Side-chain changes in an antibody Fv modelled against primosomal replication protein N

The target is primosomal replication protein N from Betaproteobacteria: MTNQFVLSARLQALNTLRYTPAGLAALDLWLEHESTAKEAGIERQVQLRIKALAFGAIAQTLARQDLNTEYGFTGFIATSRNGKGVVFHIQELLPQSLTS

The starting Fv is: VH: EVQLVQSGAEVKKPGSSVKVSCKASGGTLSNYPVSWVRQAPGQGLEWMGGIYPIYDTTNYAQKFQGRVTITADESTSTAYMELSSLRSEDTAVYYCARETYSDGDYLIWGQGTLVTVSS VL: NFMLTQPHSVSESPGKTVTISCTRSSGSITKNDVYWYQQRPGSAPTTVIYRNSERPSGVPDRFSGSIDSSSNSASLTISGLKTEDEADYYCQSAGDSGIGMVFGGGTKLTVL

In silico complex, binder last:
């Protein structure tokens, strides 16, 4: 089964960069997204705040960015460890304009 | 649920080599760091080395440099640790451990592989 | 590189509290997170504390972890000791450059 999620979002909150037991860089963060979507012929405002997790070079890159910096993200969505929500696992950063 | 299943116990003679396998079941090894840790009888845990796909690197503890080779085969979700020039002090249980790709960052451990080196 | 030093053994009676120390030889204990593993005889290690003080699901709240910057150490505290807590306990941190795992020497806990 396929699980691929693509999202354009800004960095809403960043935790401190941390390291896993064997030394892999890890970053917990929140993404914020706003857009307009067409659904059944009707325009709708879309707002989303989602918890995300990044590892390795992506984590190090994101940890150095200012809040509200915008990126395109690809990755997958999984249930959080406590079962009470979803976490966006970021796999790639897509080119995005910082002036948009 | 990911489980790490290791190859069975081995009895080896001094001077020979051993290759222990560690297969991910119910998941993959892709881009997850895998560490190898051994424990001699009555002794503590000792890190031997690891493979870190995110950093495109393999690292070894200096004590084992030159004797240990760690590899991974992503097509079979299996990591390998080979230890050469075996000595009696290499008698130990050998564990693989993989980091969880989750917000908790726990290690999951294989069941261990006993390697006995005796003449 | 650095070492993590633990007492070789500790013992205490059921219902009492024990603290196992983990002292870092060089660099700050706060530089990398500290993990604690429990290992019963014949079994693989299991995590009882992660990221200094967090408990995995299923680990009783009588297990707690802490950091003391002034003594450059981490501690595992087990209150309300039970006989099933009898095991070896190891602390662990990532290496200085994020490469590898550094384990403490291990502490044998005996519950009398």

The site centres on a target loop, Pro21 and Ala22, flanked by strands bearing Thr20 and Leu24. Nearby lie the aromatic Phe55 and the basic Arg18, Lys51 and Arg81. Binder residues are labelled heavy or light and numbered sequentially along each chain, and unlabelled residues belong to the target. All structures and outcomes are computed predictions about the interface, with nothing measured experimentally.

1. Heavy Tyr101Phe and Gly104Pro alter a CDR-H3 ring resting on Phe55 and a glycine grazing Arg81. The variant scores level with the start and is set aside. The phenylalanine adds contact with Leu24, perhaps offset by the loss of heavy Asp103's salt bridge to Lys51 and light Met101's contact with Ala22.

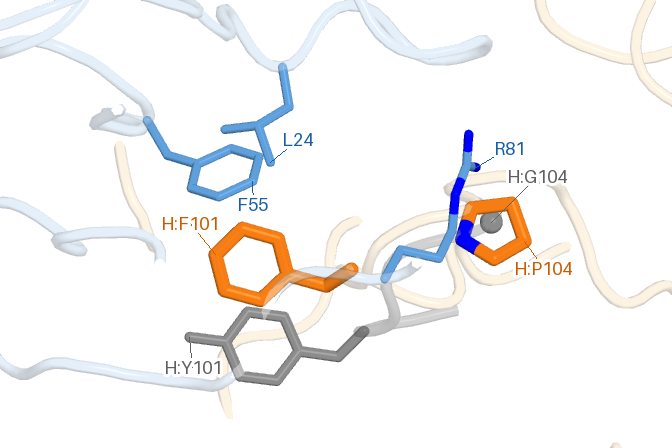
Heavy Tyr101Phe and Gly104Pro near Leu24, Phe55 and Arg81, with the old binder laid onto the new pose (old side chains gray, new orange, target blue). Only one of the repeated predictions is pictured each time, with dashes for its possible hydrogen bonds; the description keeps to bonds found in a majority of the models.

2. Heavy Tyr55Leu replaces a ring lying against Leu24, and heavy Glu99Arg an acid that hydrogen-bonds to Thr20 and the Ala22 backbone. The modelled interface deteriorates, and no reliable pose emerges. Arginine probably cannot replace the acid as a hydrogen-bond acceptor, though either change may contribute.

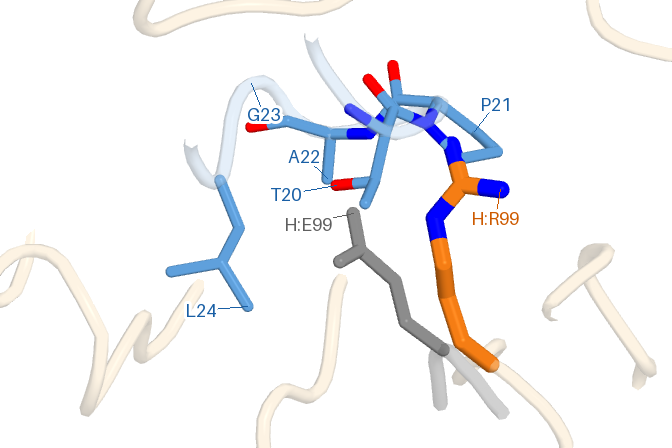
Heavy Glu99Arg, overlaid on the earlier pose beside Thr20 to Leu24.

3. Heavy Tyr55Phe removes the hydroxyl from the same ring on Leu24, while light Asn32Gly removes a side chain brushing Tyr19. The pair is expected to hurt. Its placement on the target is uncertain, so contacts cannot explain the loss.

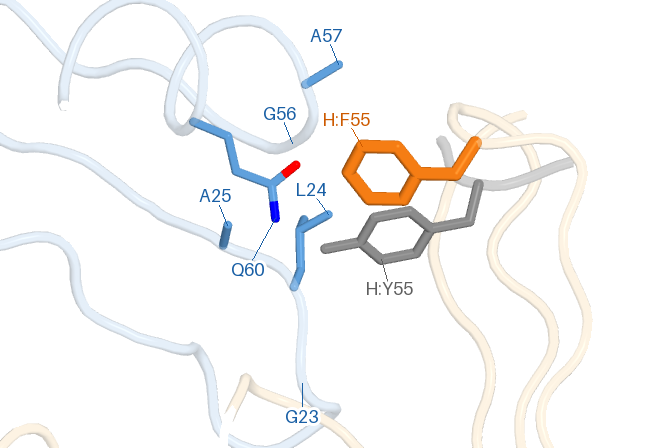
Heavy Tyr55Phe near Leu24, Gly56 and Gln60.

4. Heavy Pro53Leu changes a residue with no consistent target contact, and heavy Glu99Asp shortens the acid bonded to Thr20 and Ala22. A predicted gain makes this the running best. Aspartate keeps both hydrogen bonds and sits against Thr20, and heavy Pro33 reaches Ala22, although the Lys51 salt bridge and light Met101's contact lapse. The shorter acid may fit the loop better, but neither change is isolated.

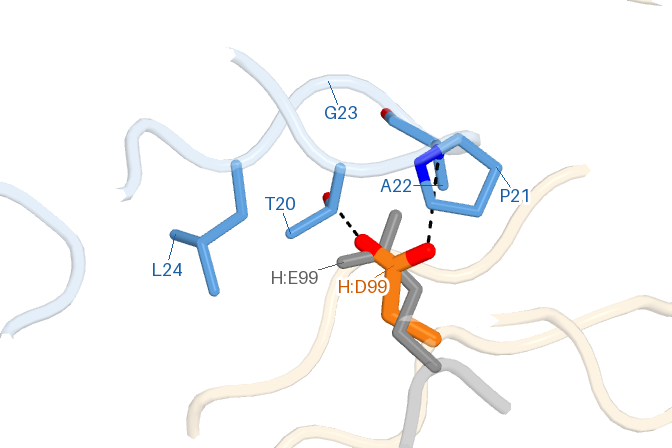
Heavy Glu99Asp beside Thr20, Pro21 and Ala22.

5. Heavy Tyr106Phe takes the hydroxyl off a ring leaning on Arg81. The modelled interface is essentially unchanged, and tyrosine stays. Phenylalanine makes the same contact, suggesting that the hydroxyl adds little.

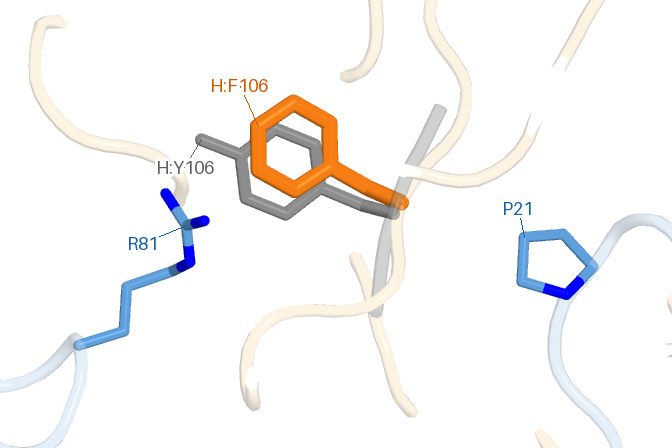
Heavy Tyr106Phe with Pro21 and Arg81.

6. Heavy Asp99Trp and Asp103Tyr put aromatics in place of two acids, the first bonded to Thr20 and Ala22, the second now salt-bridged to Arg81. The variant scores far below the running best and cannot be placed reliably. Added bulk and lost charge probably both suit this partly basic site poorly.

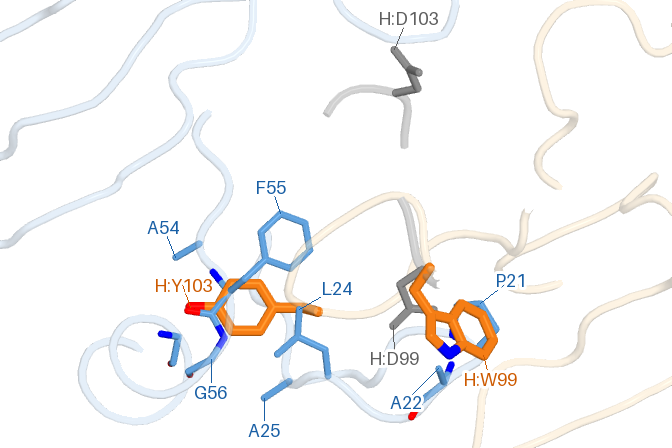
Heavy Asp99Trp and Asp103Tyr, overlaid on the earlier pose near Pro21, Ala22 and Phe55.

7. Heavy Ile54Tyr alters a marginal contact with Leu24, and heavy Tyr106Glu replaces the ring against Arg81. The predicted result is neutral, and neither is kept. Neither new residue touches the target consistently, so the glutamate finds no steady salt bridge. Heavy Tyr52 loses a hydrogen bond to Ala22 but takes over heavy Tyr55's contact with Leu24, which may compensate.

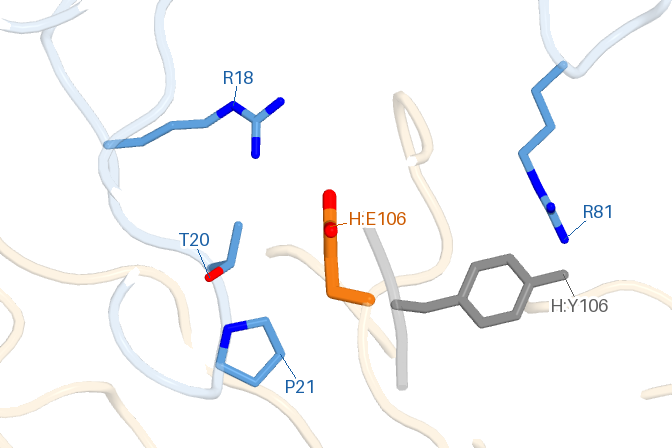
Heavy Tyr106Glu near Arg18, Pro21 and Arg81.

8. Heavy Leu107Phe enlarges one side chain touching Pro21, while light Tyr35Val shrinks another. The predicted loss is large, leaving no dependable pose. The proline may need the particular shape of this leucine and tyrosine cradle.

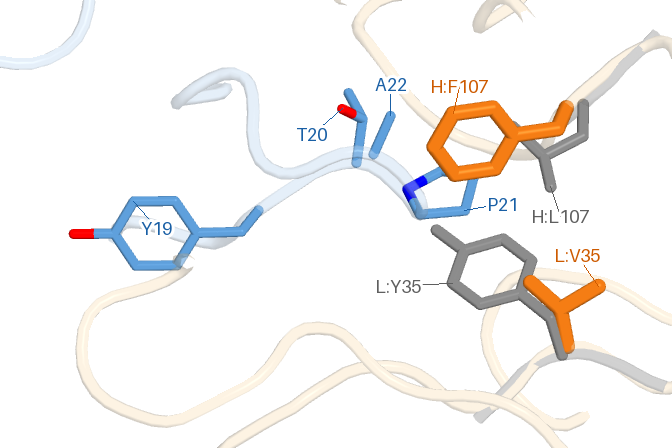
Heavy Leu107Phe and light Tyr35Val, overlaid on the earlier pose around Tyr19 to Ala22.

9. Light Asp33Trp changes a residue skimming Arg18, and light Gly98Ile one at the fringe of Tyr19, Ala22 and Gly23. The modelled interface deteriorates sharply, and the binding geometry is unresolved. One or both positions may lack room for a large hydrophobic group.

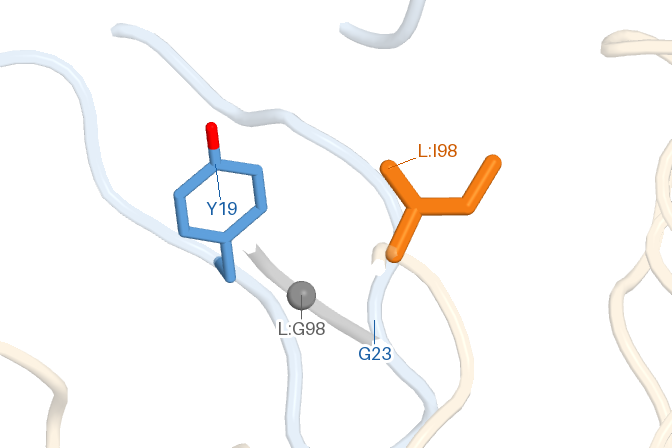
Light Gly98Ile, overlaid on the earlier pose by Tyr19 and Gly23.

10. Heavy Leu29Phe alters a residue without steady target contact, and heavy Tyr52Phe a ring that meets Gly23 and hydrogen-bonds to the Ala22 backbone. The modelled interface improves, and both are carried forward. Heavy Phe52 lies against Ala22 and Gly23, heavy Pro33 leaves Ala22, and heavy Thr100 and Ser102 gain hydrogen bonds to Arg81. A nonpolar ring may settle better here, though heavy Phe29 could contribute indirectly.

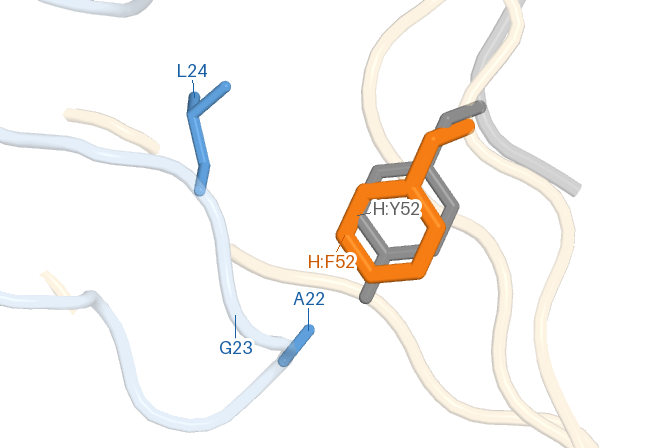
Heavy Tyr52Phe beside Ala22, Gly23 and Leu24.

11. Heavy Tyr32Ile replaces a ring just reaching Leu24, and heavy Asp99Tyr the acid holding Thr20 and Ala22. Together they are expected to hurt greatly, and the model finds no trustworthy arrangement. As in variant 6, an aromatic probably cannot reproduce the acid's compact hydrogen bonding.

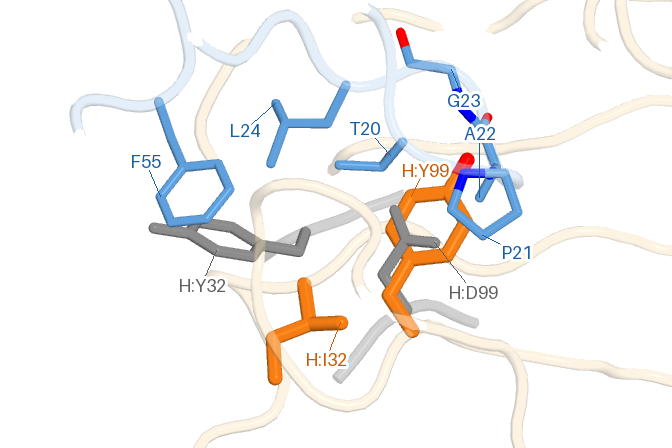
Heavy Tyr32Ile and Asp99Tyr, overlaid on the earlier pose near Thr20, Ala22 and Leu24.

12. Heavy Asp99Glu lengthens the loop-binding acid, and heavy Asp103Glu one that now touches Ser80 and Val87 and bonds to the Arg81 backbone. The variant scores below the running best. Both acids keep their hydrogen bonds, but heavy Glu99 loses its packing against Ala22, heavy Glu103 shifts toward Arg18, Leu53 and Arg81, and heavy Gly104 loses its bond to Arg81. With charge conserved, length seems to matter.

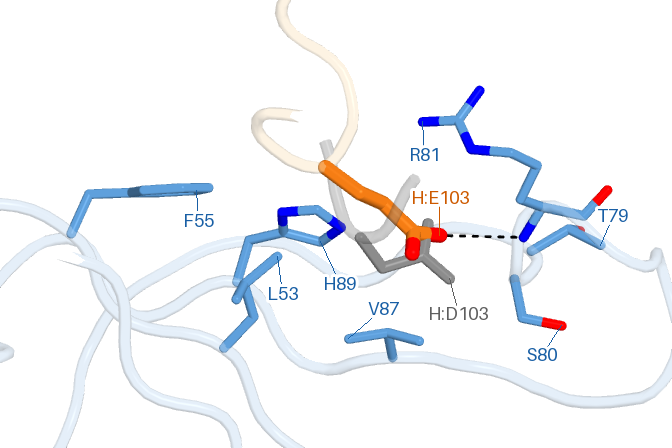
Heavy Asp103Glu among Leu53, Ser80, Arg81 and Val87.

13. Heavy Pro33Val changes a CDR-H1 residue resting on Leu24. The variant scores above the running best and replaces it. Valine touches both Leu24 and Ala22, so its branched, nonpolar side chain probably fills the space beside them more completely.

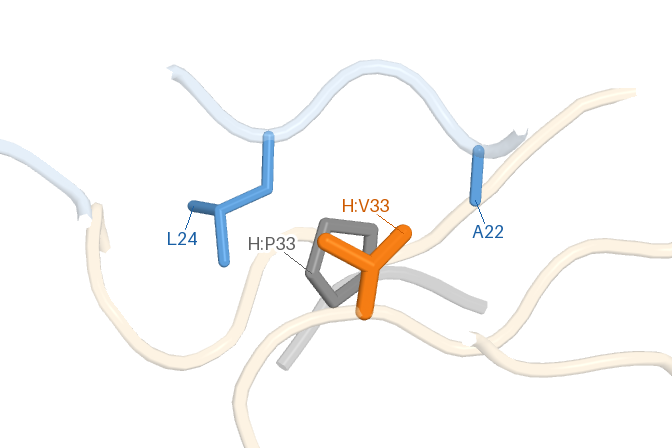
Heavy Pro33Val with Ala22 and Leu24.

14. Heavy Asp103Glu extends an acid now bridging to Lys51 beside Ser80 and Val87, while heavy Asp105Asn neutralises the salt-bridge partner of Arg18. The outcome is a predicted loss. Glutamate keeps Lys51 but leaves Val87, and asparagine touches Thr20 and Phe55 without the Arg18 bridge. Heavy Thr100 and Tyr106 also lose Arg81, so both lost charge and a shifted CDR-H3 are plausible causes.

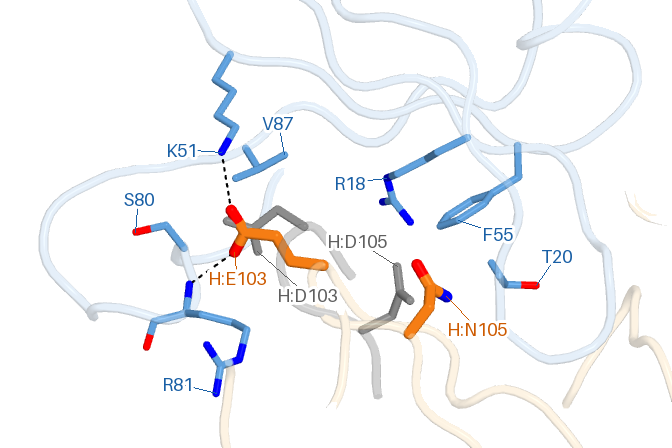
Heavy Asp103Glu and Asp105Asn near Arg18, Lys51 and Arg81.

15. Heavy Phe52Tyr restores a hydroxyl to the ring on Gly23, and heavy Tyr106Phe removes one from the ring on Arg81. The modelled interface deteriorates greatly. Heavy Phe106 keeps its contact, but heavy Tyr52 only grazes Ala22, and heavy Thr100 and Ser102 lose their bonds to Arg81. Since heavy Tyr106Phe alone is neutral in the earlier background of variant 5, the restored hydroxyl is the likelier cause.

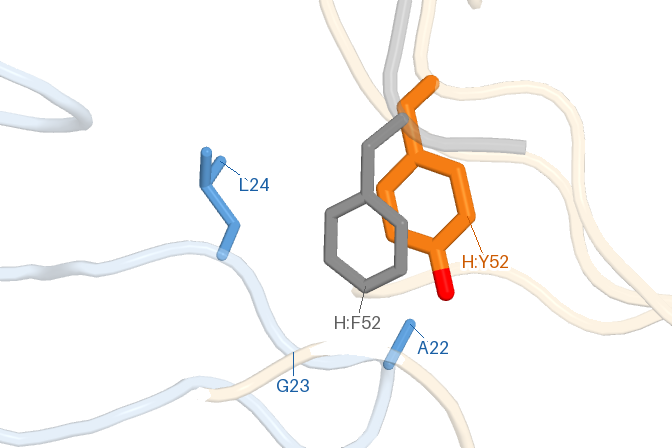
Heavy Phe52Tyr beside Ala22, Gly23 and Leu24.

16. Heavy Asp99Pro replaces the acid that lies along Pro21 and bonds to Thr20 and Ala22. This single change brings a large predicted loss, with no credible pose. Proline's side chain cannot accept hydrogen bonds and may also distort the base of CDR-H3.

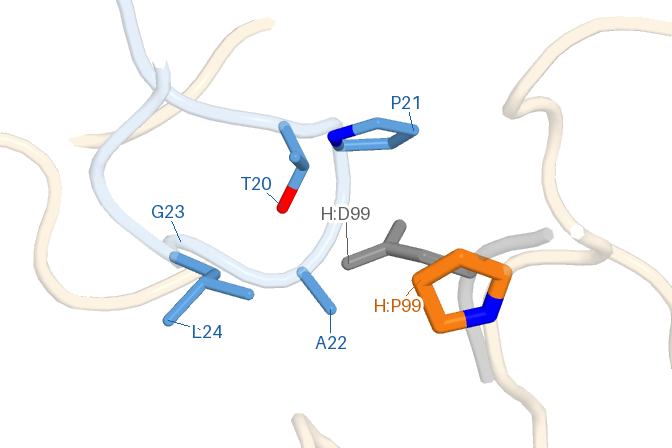
Heavy Asp99Pro, overlaid on the earlier pose beside Thr20 to Leu24.

17. Heavy Ser35Phe and light Ala94Tyr enlarge small residues, the first faintly touching Ala22, the second Tyr19 to Pro21 and Gly23. The variant scores far below the running best, and its position is uncertain. The rings probably crowd the space that receives the target loop.

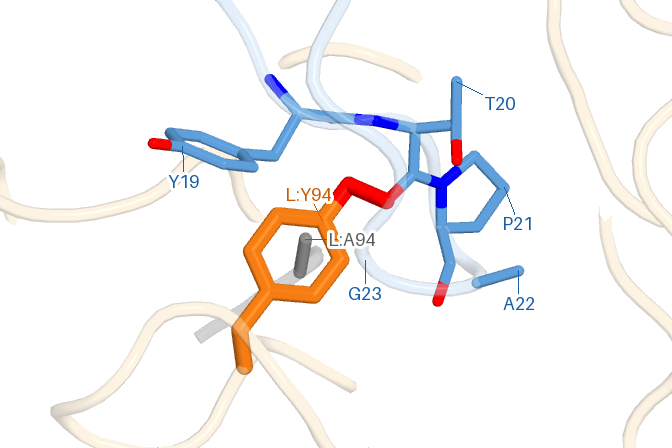
Light Ala94Tyr beside Tyr19 to Gly23.

18. Heavy Val33Pro reverts the residue spanning Ala22 and Leu24, and heavy Phe52Ile replaces the ring on Gly23. The combination is expected to hurt. Both new residues rest only on Leu24, suggesting that poorer coverage of Ala22 and Gly23 is responsible, in keeping with variant 13.

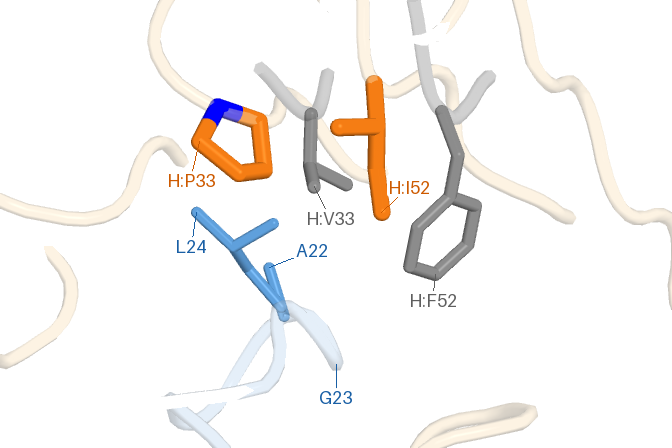
Heavy Val33Pro and Phe52Ile with Ala22, Gly23 and Leu24.

The best design overall is variant 13, whose modelled interface is confidently placed and scores far above the start. It carries heavy Leu29Phe, Pro33Val, Tyr52Phe, Pro53Leu and Glu99Asp, of which only heavy Pro33Val is tested alone.

Its sequence is: VH: EVQLVQSGAEVKKPGSSVKVSCKASGGTFSNYVVSWVRQAPGQGLEWMGGIFLIYDTTNYAQKFQGRVTITADESTSTAYMELSSLRSEDTAVYYCARDTYSDGDYLIWGQGTLVTVSS VL: NFMLTQPHSVSESPGKTVTISCTRSSGSITKNDVYWYQQRPGSAPTTVIYRNSERPSGVPDRFSGSIDSSSNSASLTISGLKTEDEADYYCQSAGDSGIGMVFGGGTKLTVL

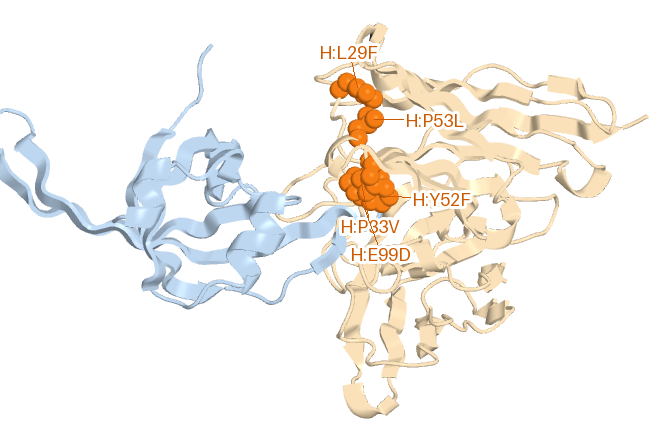
The final complex, with the target pale blue, the binder pale orange and side chains differing from the start as orange spheres.

The predictions favor a binder that closely encloses the target's Thr20 to Leu24 segment. Heavy position 99 calls for an acid, preferably aspartate, to hydrogen-bond with Thr20 and the Ala22 backbone. Around it, the preferred contacts are largely nonpolar: heavy Val33 against Ala22 and Leu24, heavy Phe52 over Gly23, and heavy Leu107 with light Tyr35 around Pro21. Toward the basic residues, the models favor short acids, heavy Asp103 for Lys51 and heavy Asp105 for Arg18, with heavy Thr100 and Ser102 hydrogen-bonding to Arg81. Heavy position 106 appears more tolerant.

The predictions disfavor proline at heavy 99. On the less certain evidence of paired changes, they also argue against arginine or aromatics there, lengthening or neutralising the CDR-H3 aspartates, tyrosine or isoleucine at heavy 52, reshaping the Pro21 cradle, and adding bulk at the small residues bordering the loop.